Reading a nanobody interface on a replicative DNA helicase

The target is the replicative DNA helicase of Bacillota, the enzyme that unwinds DNA for copying. The sequence used here may be just one domain of it.

Target sequence: MQYTDAEAALIGGLISTYFFQPAVSASLKDAYSRVLEHLHQNALTSSDLQQIRKAVNFLMPMCQANRQTQRELMGVNARTTALLNGSR

Starting nanobody: EVQLVESGGGVVQPGGSLRLSCAASGFSLRFDDMYWYRQAAGIERELIARIALRSRKYYVDSVKGRFTISRDNSENTMYLQMNSLRAEDTGLYYCAKRDHFRPSRDGDIWGQGTLVTVSS

This is the structural model for those sequences.
């Protein structure tokens, strides 16, 4: 079980737009760069999945004006939980 | 700030080729879906190509086999290679990405466009 292509693009687009801004600390930028590289390579670990969940929960209120994105992020969160449960 | 800037348009004979570029800033285009649209005079913008995660590519039938979408992650740039150009390919070409932070009815993020003219 993996994120769908649409889910992966949403995760990548949101994380790369927000966490790669100049104001974000180098260590946080590096951590999310590694997560996105693993996402691109289809090689997510449990630690990556927990980082994705943290990022999505942080970013979801910032997307509240976009109802489509809100619905999609709820789907991403459900997928993340399923992946964490199945990847043990 | 997210920005997209198209370039590479010009005048070309039928059967000719052009390569369009879309330079991105404010996000990494490697990790997002990216789109090319075109707009002929008096017509609404038409989606013509999409590049998705892991370089999965989609084309509208009218350009399939003639146009190739690609990206160079080290330059944060997307390309559209256009071969076997026809008069009906004349138009303003835009790159775009989805905006997740604004209401979806306000549309995507677009560049200013680059003009392609195919004429003899």
């Amino acid at each position: 079980m993996q994120y769908t292509d649409a889910e992966a693009a949403l995760i990548g687009g949101l994380i790369s737009t927000y966490f790669f801004q100049p104001a974000v600390s180098a260590s946080l930028k590096d951590a999310y760069s590694r997560v996105l590289e693993h996402l691109h390579q289809n090689a997510l670990t449990s630690s990556d999945l927990q980082q994705i969940r943290k990022a999505v929960n942080f970013l979801m209120p910032m997307c509240q004006a976009n109802r489509q994105t809100q619905r999609e992020l709820m789907g991403v969160n459900a997928r993340t939980t399923a992946l964490l449960n199945g990847s043990r | 700030e997210v920005q997209l800037v198209e370039s590479g348009g010009g005048v070309v004979q039928p059967g000719g080729s052009l390569r369009l570029s879309c330079a991105a800033s404010g996000f990494s285009l490697r990790f997002d879906d990216m789109y090319w649209y075109r707009q002929a005079a008096g017509i609404e913008r038409e989606l013509i190509a999409r590049i998705a995660l892991r370089s999965r590519k989609y084309y509208v039938d009218s350009v399939k086999g003639r146009f190739t979408i690609s990206r160079d992650n080290s330059e944060n740039t997307m390309y559209l290679q256009m071969n076997s150009l026809r008069a009906e390919d004349t138009g303003l070409y835009y790159c775009a990405k989805r905006d997740h932070f604004r209401p979806s009815r306000d549309g995507d993020i677009w560049g200013q466009g680059t003009l392609v003219t195919v004429s003899s």

The site is mostly helical. The nanobody's CDR1 loop lies against target G12, G13, T17, L36 and E37, CDR2 reaches target D5, A8, L39 and H40, and CDR3 covers target L10, L14 and residues from M62 to E72. Numbering is sequential along each chain and follows no antibody scheme.

All structures and binding outcomes here are computed predictions, not measurements. Each step makes one or more replacements in the parent, meaning the best design so far.

1. Binder F101, in CDR3, rests against target L14, M62 and C63. How should the F101Y variant rank against the parent? Prediction: Below the parent. The tyrosine keeps those neighbors, reaches target T17 and hydrogen-bonds to the backbone of L14. Burying a hydroxyl in this largely nonpolar spot may cost more than the new bond repays, and F101 stays.

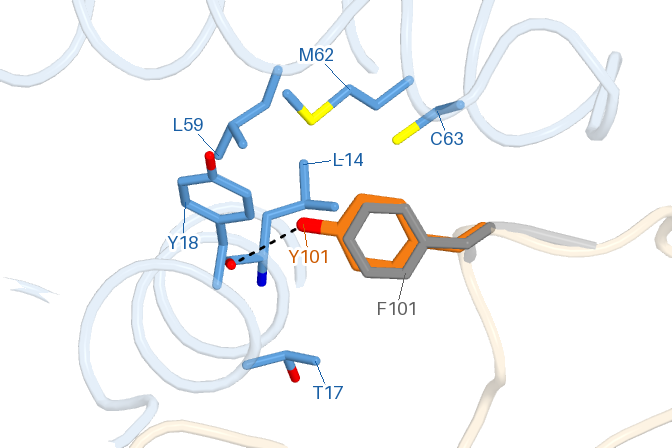
F101Y near target L14, M62 and C63, with the old side chain in gray, the new one in orange and target residues in blue. Dashes in these pictures mark polar contacts in a single prediction; the text counts only contacts that most of the models share.

2. In CDR1, binder F31 lies against target G12 and L36 and shares a backbone hydrogen bond with G13. What does F31R do to the interaction? Prediction: It loosens it greatly. The variant cannot be placed reliably on the target, so its contacts are unknown. A flexible, charged arginine is probably a poor substitute for a flat ring on this nonpolar surface.

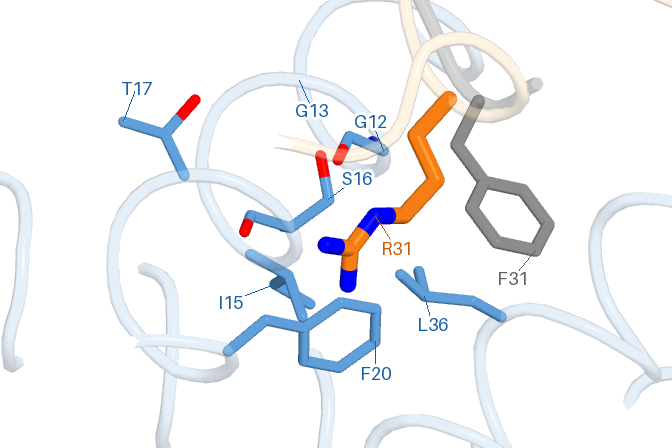
F31R, laid onto the parent's pose, near target G12, G13, S16 and L36.

3. Binder R98, in CDR3, forms a salt bridge with target E72 and a hydrogen bond with T69. Would R98H make this a poorer binder? Prediction: Yes, a poorer one. Histidine makes no lasting contact, and nearby binder H100 trades its side-chain hold on target T69 for backbone bonds. Shorter and mostly neutral, histidine probably cannot supply the reach and charge that target E72 favors.

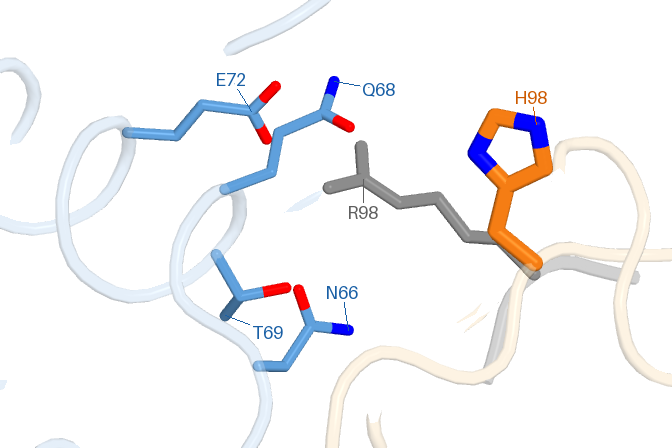
R98H beside target N66, T69 and E72.

4. Binder S28, in CDR1, only grazes target S16 and F20. Does S28I make a better or a worse binder? Prediction: A better binder, and it becomes the parent. Isoleucine settles against both residues, while binder F31 gains contact with target S16 and E37, and binder L53 with target L39. The benefit may come from the added packing or from these shifts around it.

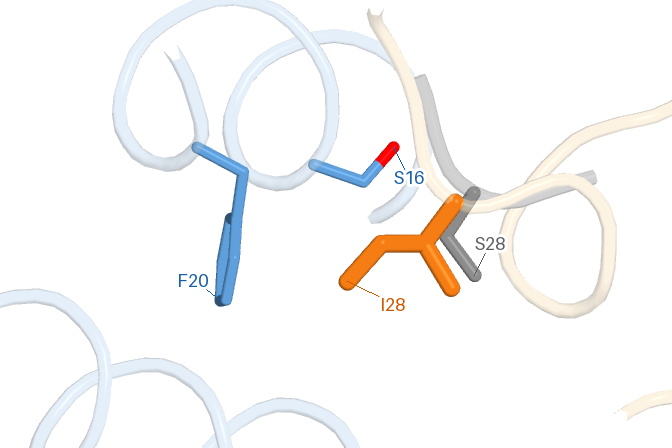
S28I beside target S16 and F20.

5. Binder F31 now touches target G12, S16, L36, E37 and H40. In CDR3, binder H100 contacts target L10 and L14 and hydrogen-bonds to T69. What happens to binding if F31Y/H100Y is introduced? Prediction: It likely improves, and both replacements carry forward. Y31 keeps the old contacts and adds a hydrogen bond to target E37. Y100 covers target L10, G13 and L14 and bonds to the backbone of A9. Each tyrosine seems to combine ring packing with a polar partner, though their separate contributions are unknown.

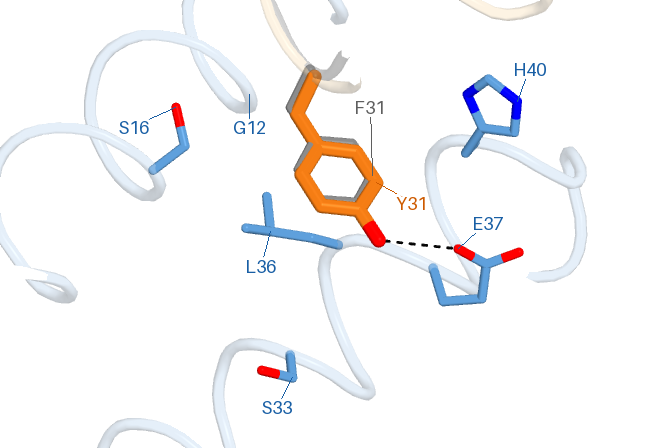
F31Y among target G12, S16, L36, E37 and H40.

6. Binder Y100 spans target L10, G13 and L14 and reaches the A9 backbone. Where does Y100S rank against the parent? Prediction: Below it. Serine still touches target L14 and keeps a backbone bond to T69, but loses A9, L10 and G13. It is probably too small to cover this helix face.

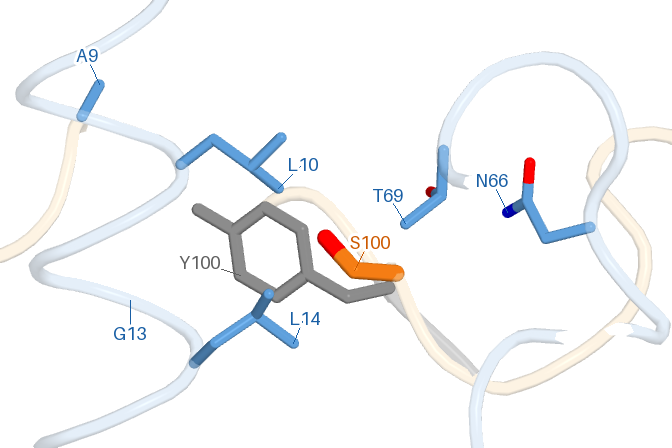
Y100S near target A9, L10, G13 and L14.

7. In CDR3, binder K97 brushes target T17, and binder S104 brushes target N66 and Q68. What does K97N/S104N do to the interaction? Prediction: It loosens it sharply. N104 gains a hydrogen bond to target N66, N97 has no stable contact, and binder Y100 loses its bond to target A9. These modest changes do not explain so large a drop, and neither replacement can be blamed alone.

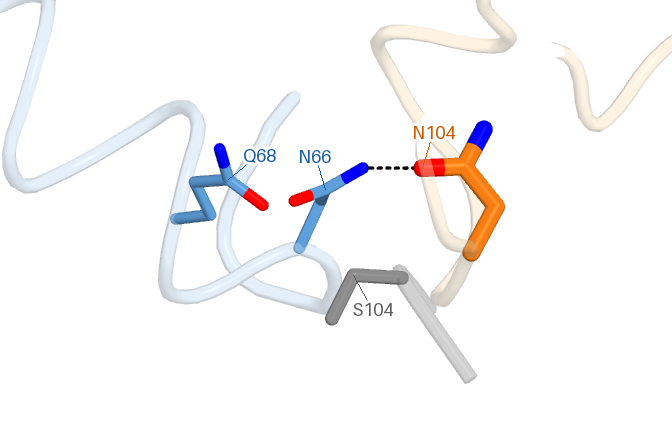
S104N beside target N66 and Q68.

8. Binder G26, in CDR1, scarcely meets target T17, while binder Y100 lies along target A9, L10, G13 and L14. With G26K/Y100L, is this a poorer binder? Prediction: Yes, a poorer one. K26 remains peripheral. L100 keeps the packing but cannot hydrogen-bond to target A9, and binder Y31 loses touch with target G12 and S16. Despite new contacts elsewhere, losing the tyrosine may be costly, although the lysine could also contribute.

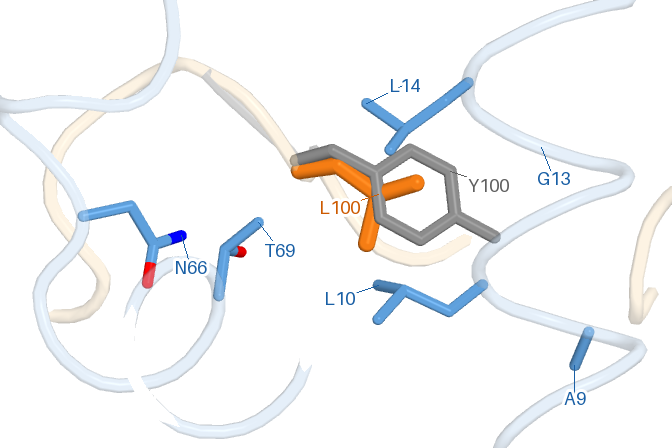
Y100L near target A9, L10, G13 and L14.

9. Binder R54, in CDR2, hydrogen-bonds to target N42 and the backbone of L39 and H40, and leans on H40 and N42. Is the binder better or worse with R54N? Prediction: Worse. Asparagine exchanges this network for a hydrogen bond to target D5. Arginine's length and multiple hydrogen-bond donors probably let it engage groups that a short amide cannot reach.

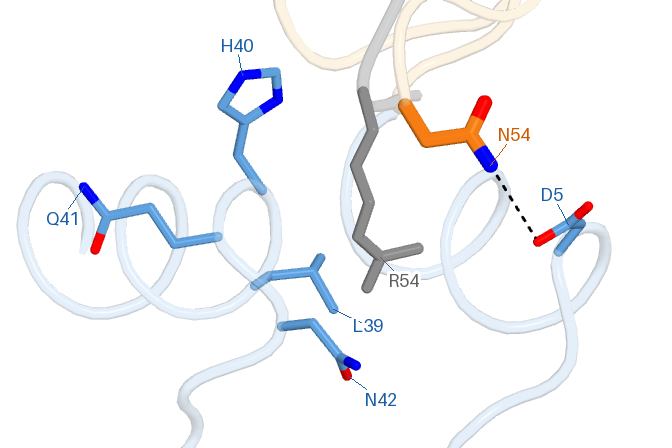
R54N among target D5, L39, H40 and N42.

10. Binder I28 sits against target S16 and F20, and binder R56, in CDR2, forms a salt bridge with target D5. If I28L/R56H is introduced, what happens to binding? Prediction: Probably little change, and the parent is retained. Leucine contacts the same residues as isoleucine, and histidine hydrogen-bonds to target D5. Both may be adequate substitutes, though opposing effects could also cancel.

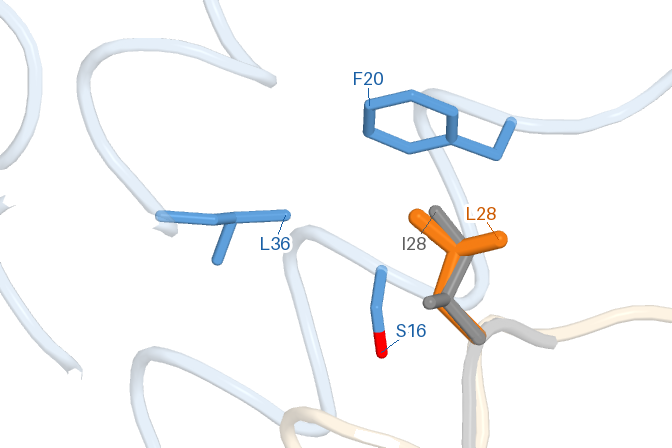
I28L near target S16, F20 and L36.

11. Binder Y31 packs among target G12, S16, L36 and H40 and bonds to E37. Binder D99, in CDR3, bonds through its backbone to target N66. How should Y31L/D99L rank against the parent? Prediction: Far below it. No dependable binding arrangement emerges. Losing the ring at position 31 is a plausible cause, in line with step 2, but replacing the aspartate might also disturb CDR3.

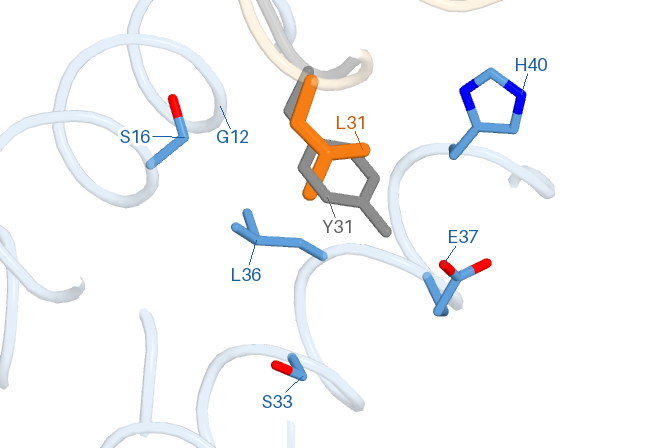
Y31L with target G12, S16, L36, E37 and H40.

12. Binder I28 contacts target S16 and F20, close to where binder Y31 bridges target G12, S16, L36, E37 and H40. What does I28D/Y31H do to the interaction? Prediction: It loosens it. D28 still touches target F20 and makes a backbone bond to S16. H31 retains target G12 and L36 but loses S16, E37 and H40. The smaller ring, a charge beside target F20, or both may be responsible.

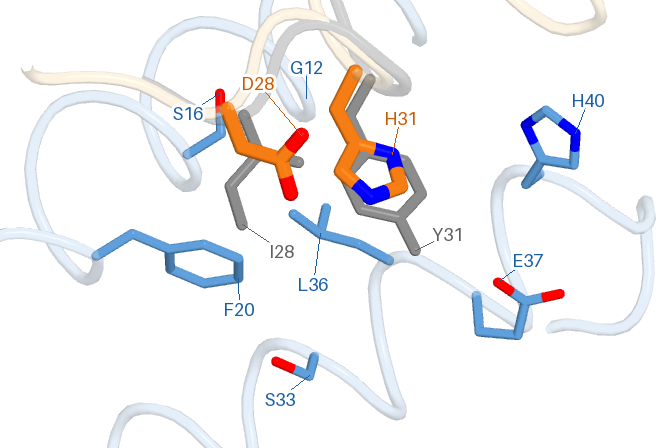
I28D/Y31H near target S16, F20, L36 and E37.

13. Binder Y100 covers target L10, G13 and L14 and bonds to A9, while binder F101 meets target L14, M62 and C63. Would Y100M/F101Y leave a poorer binder? Prediction: Yes, a poorer one. Methionine preserves the packing without the bond to target A9, and Y101 again bonds to the backbone of target L14. F101Y is unfavorable by itself in step 1, so the methionine's share of the loss is uncertain.

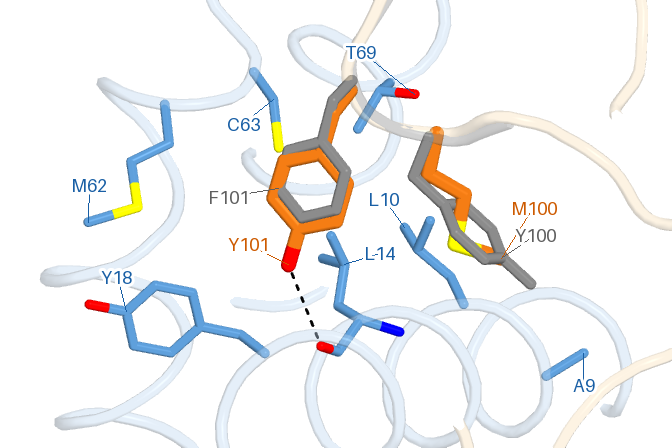
Y100M/F101Y among target A9, L10, L14, M62 and C63.

14. Binder Y100 still contacts target A9, L10, G13 and L14, with its backbone bonded to T69. Does Y100V give a better or a worse binder? Prediction: A worse binder. Valine keeps target L10 and L14 and adds a backbone bond to N66, but misses G13 and A9. Together with step 6, this suggests that a short side chain is insufficient here, whether polar or nonpolar.

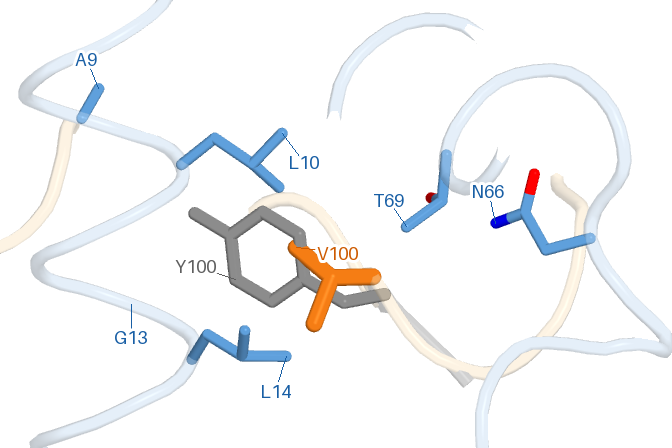
Y100V near target A9, L10, G13, L14 and N66.

15. In CDR1, binder I28 rests on target S16 and F20, and binder D33 just grazes target A9. What happens to binding with I28S/D33T? Prediction: It likely improves by a large margin, giving a new parent. S28 touches target F20 and pairs backbone to backbone with S16, while T33 still hardly meets target A9. Binder R54 gains hydrogen bonds to target Y3 and H40, and binder R56 packs against target D5, although binder R30 and Y31 lose some packing. Since I28S undoes the favorable step 4, it is tempting to credit the removal of charge at position 33. However, D33T is never tested alone, and the local contacts do not explain the gain.

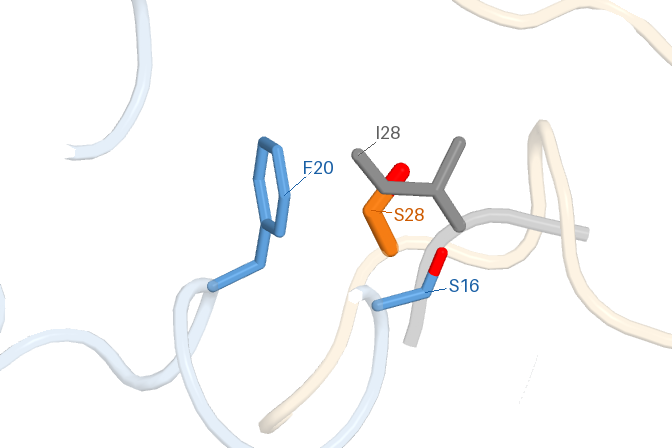
I28S beside target S16 and F20.

16. Binder P103, in CDR3, lies against target A65. Where does P103L rank against the parent? Prediction: Level with it, so P103 stays. Leucine only skims target A65 and N66. Binder Y100 gains a backbone bond to target N66 as binder S104 loses its own bond there, suggesting that the loop can adjust at little cost.

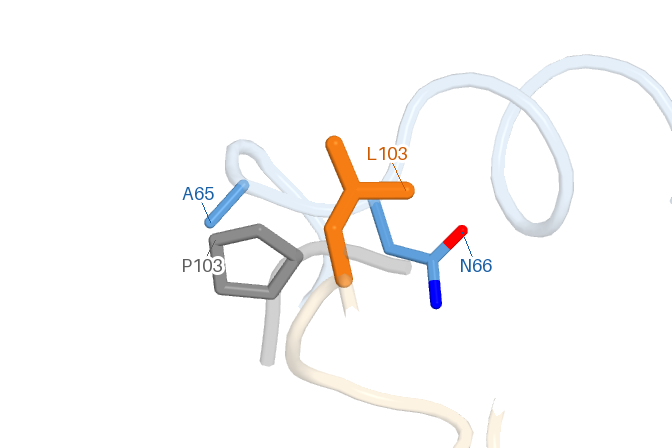
P103L beside target A65 and N66.

The best design overall comes from step 15. It differs from the start by F31Y/D33T/H100Y, with position 28 back to serine. It is predicted to bind far better than the start, and its interface is modelled with confidence.

Final nanobody: EVQLVESGGGVVQPGGSLRLSCAASGFSLRYDTMYWYRQAAGIERELIARIALRSRKYYVDSVKGRFTISRDNSENTMYLQMNSLRAEDTGLYYCAKRDYFRPSRDGDIWGQGTLVTVSS

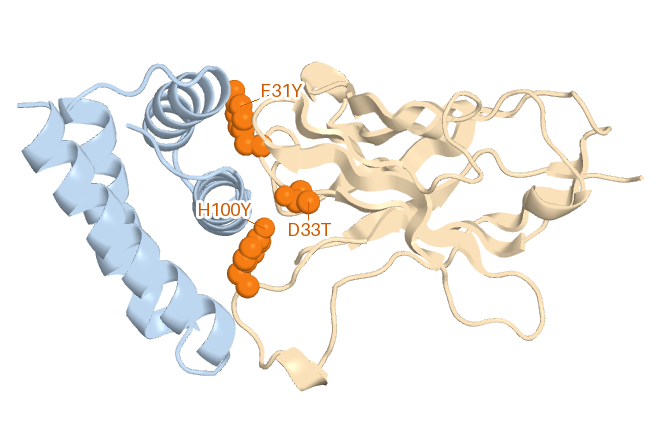
The final complex, with the target in pale blue, the binder in pale orange and the side chains that differ from the start as orange spheres.

What does this target want from a binder? The predictions favor aromatic side chains at three binder positions. Tyrosine at 31 packs against target L36 and H40 and bonds to E37. Tyrosine at 100 covers target L10, G13 and L14, though its bond to A9 is absent from the final model and may be dispensable. Phenylalanine at 101 suits the nonpolar patch of target L14, M62 and C63.

Around these rings, the predictions favor long, positively charged side chains: binder R54 for target D5, N42 and the L39 backbone, and binder R98 for target T69 and E72. Threonine at binder position 33 with serine at 28 is the best combination tried. Binder positions 28, 56 and 103 appear to allow some variety.

The predictions argue against giving up the ring at binder position 31, shrinking 100, adding a hydroxyl at 101, shortening the arginines at 54 or 98, or introducing K97N/S104N. A new hydrogen bond is not enough to recommend a replacement, since several variants gain one and are still predicted to bind less well.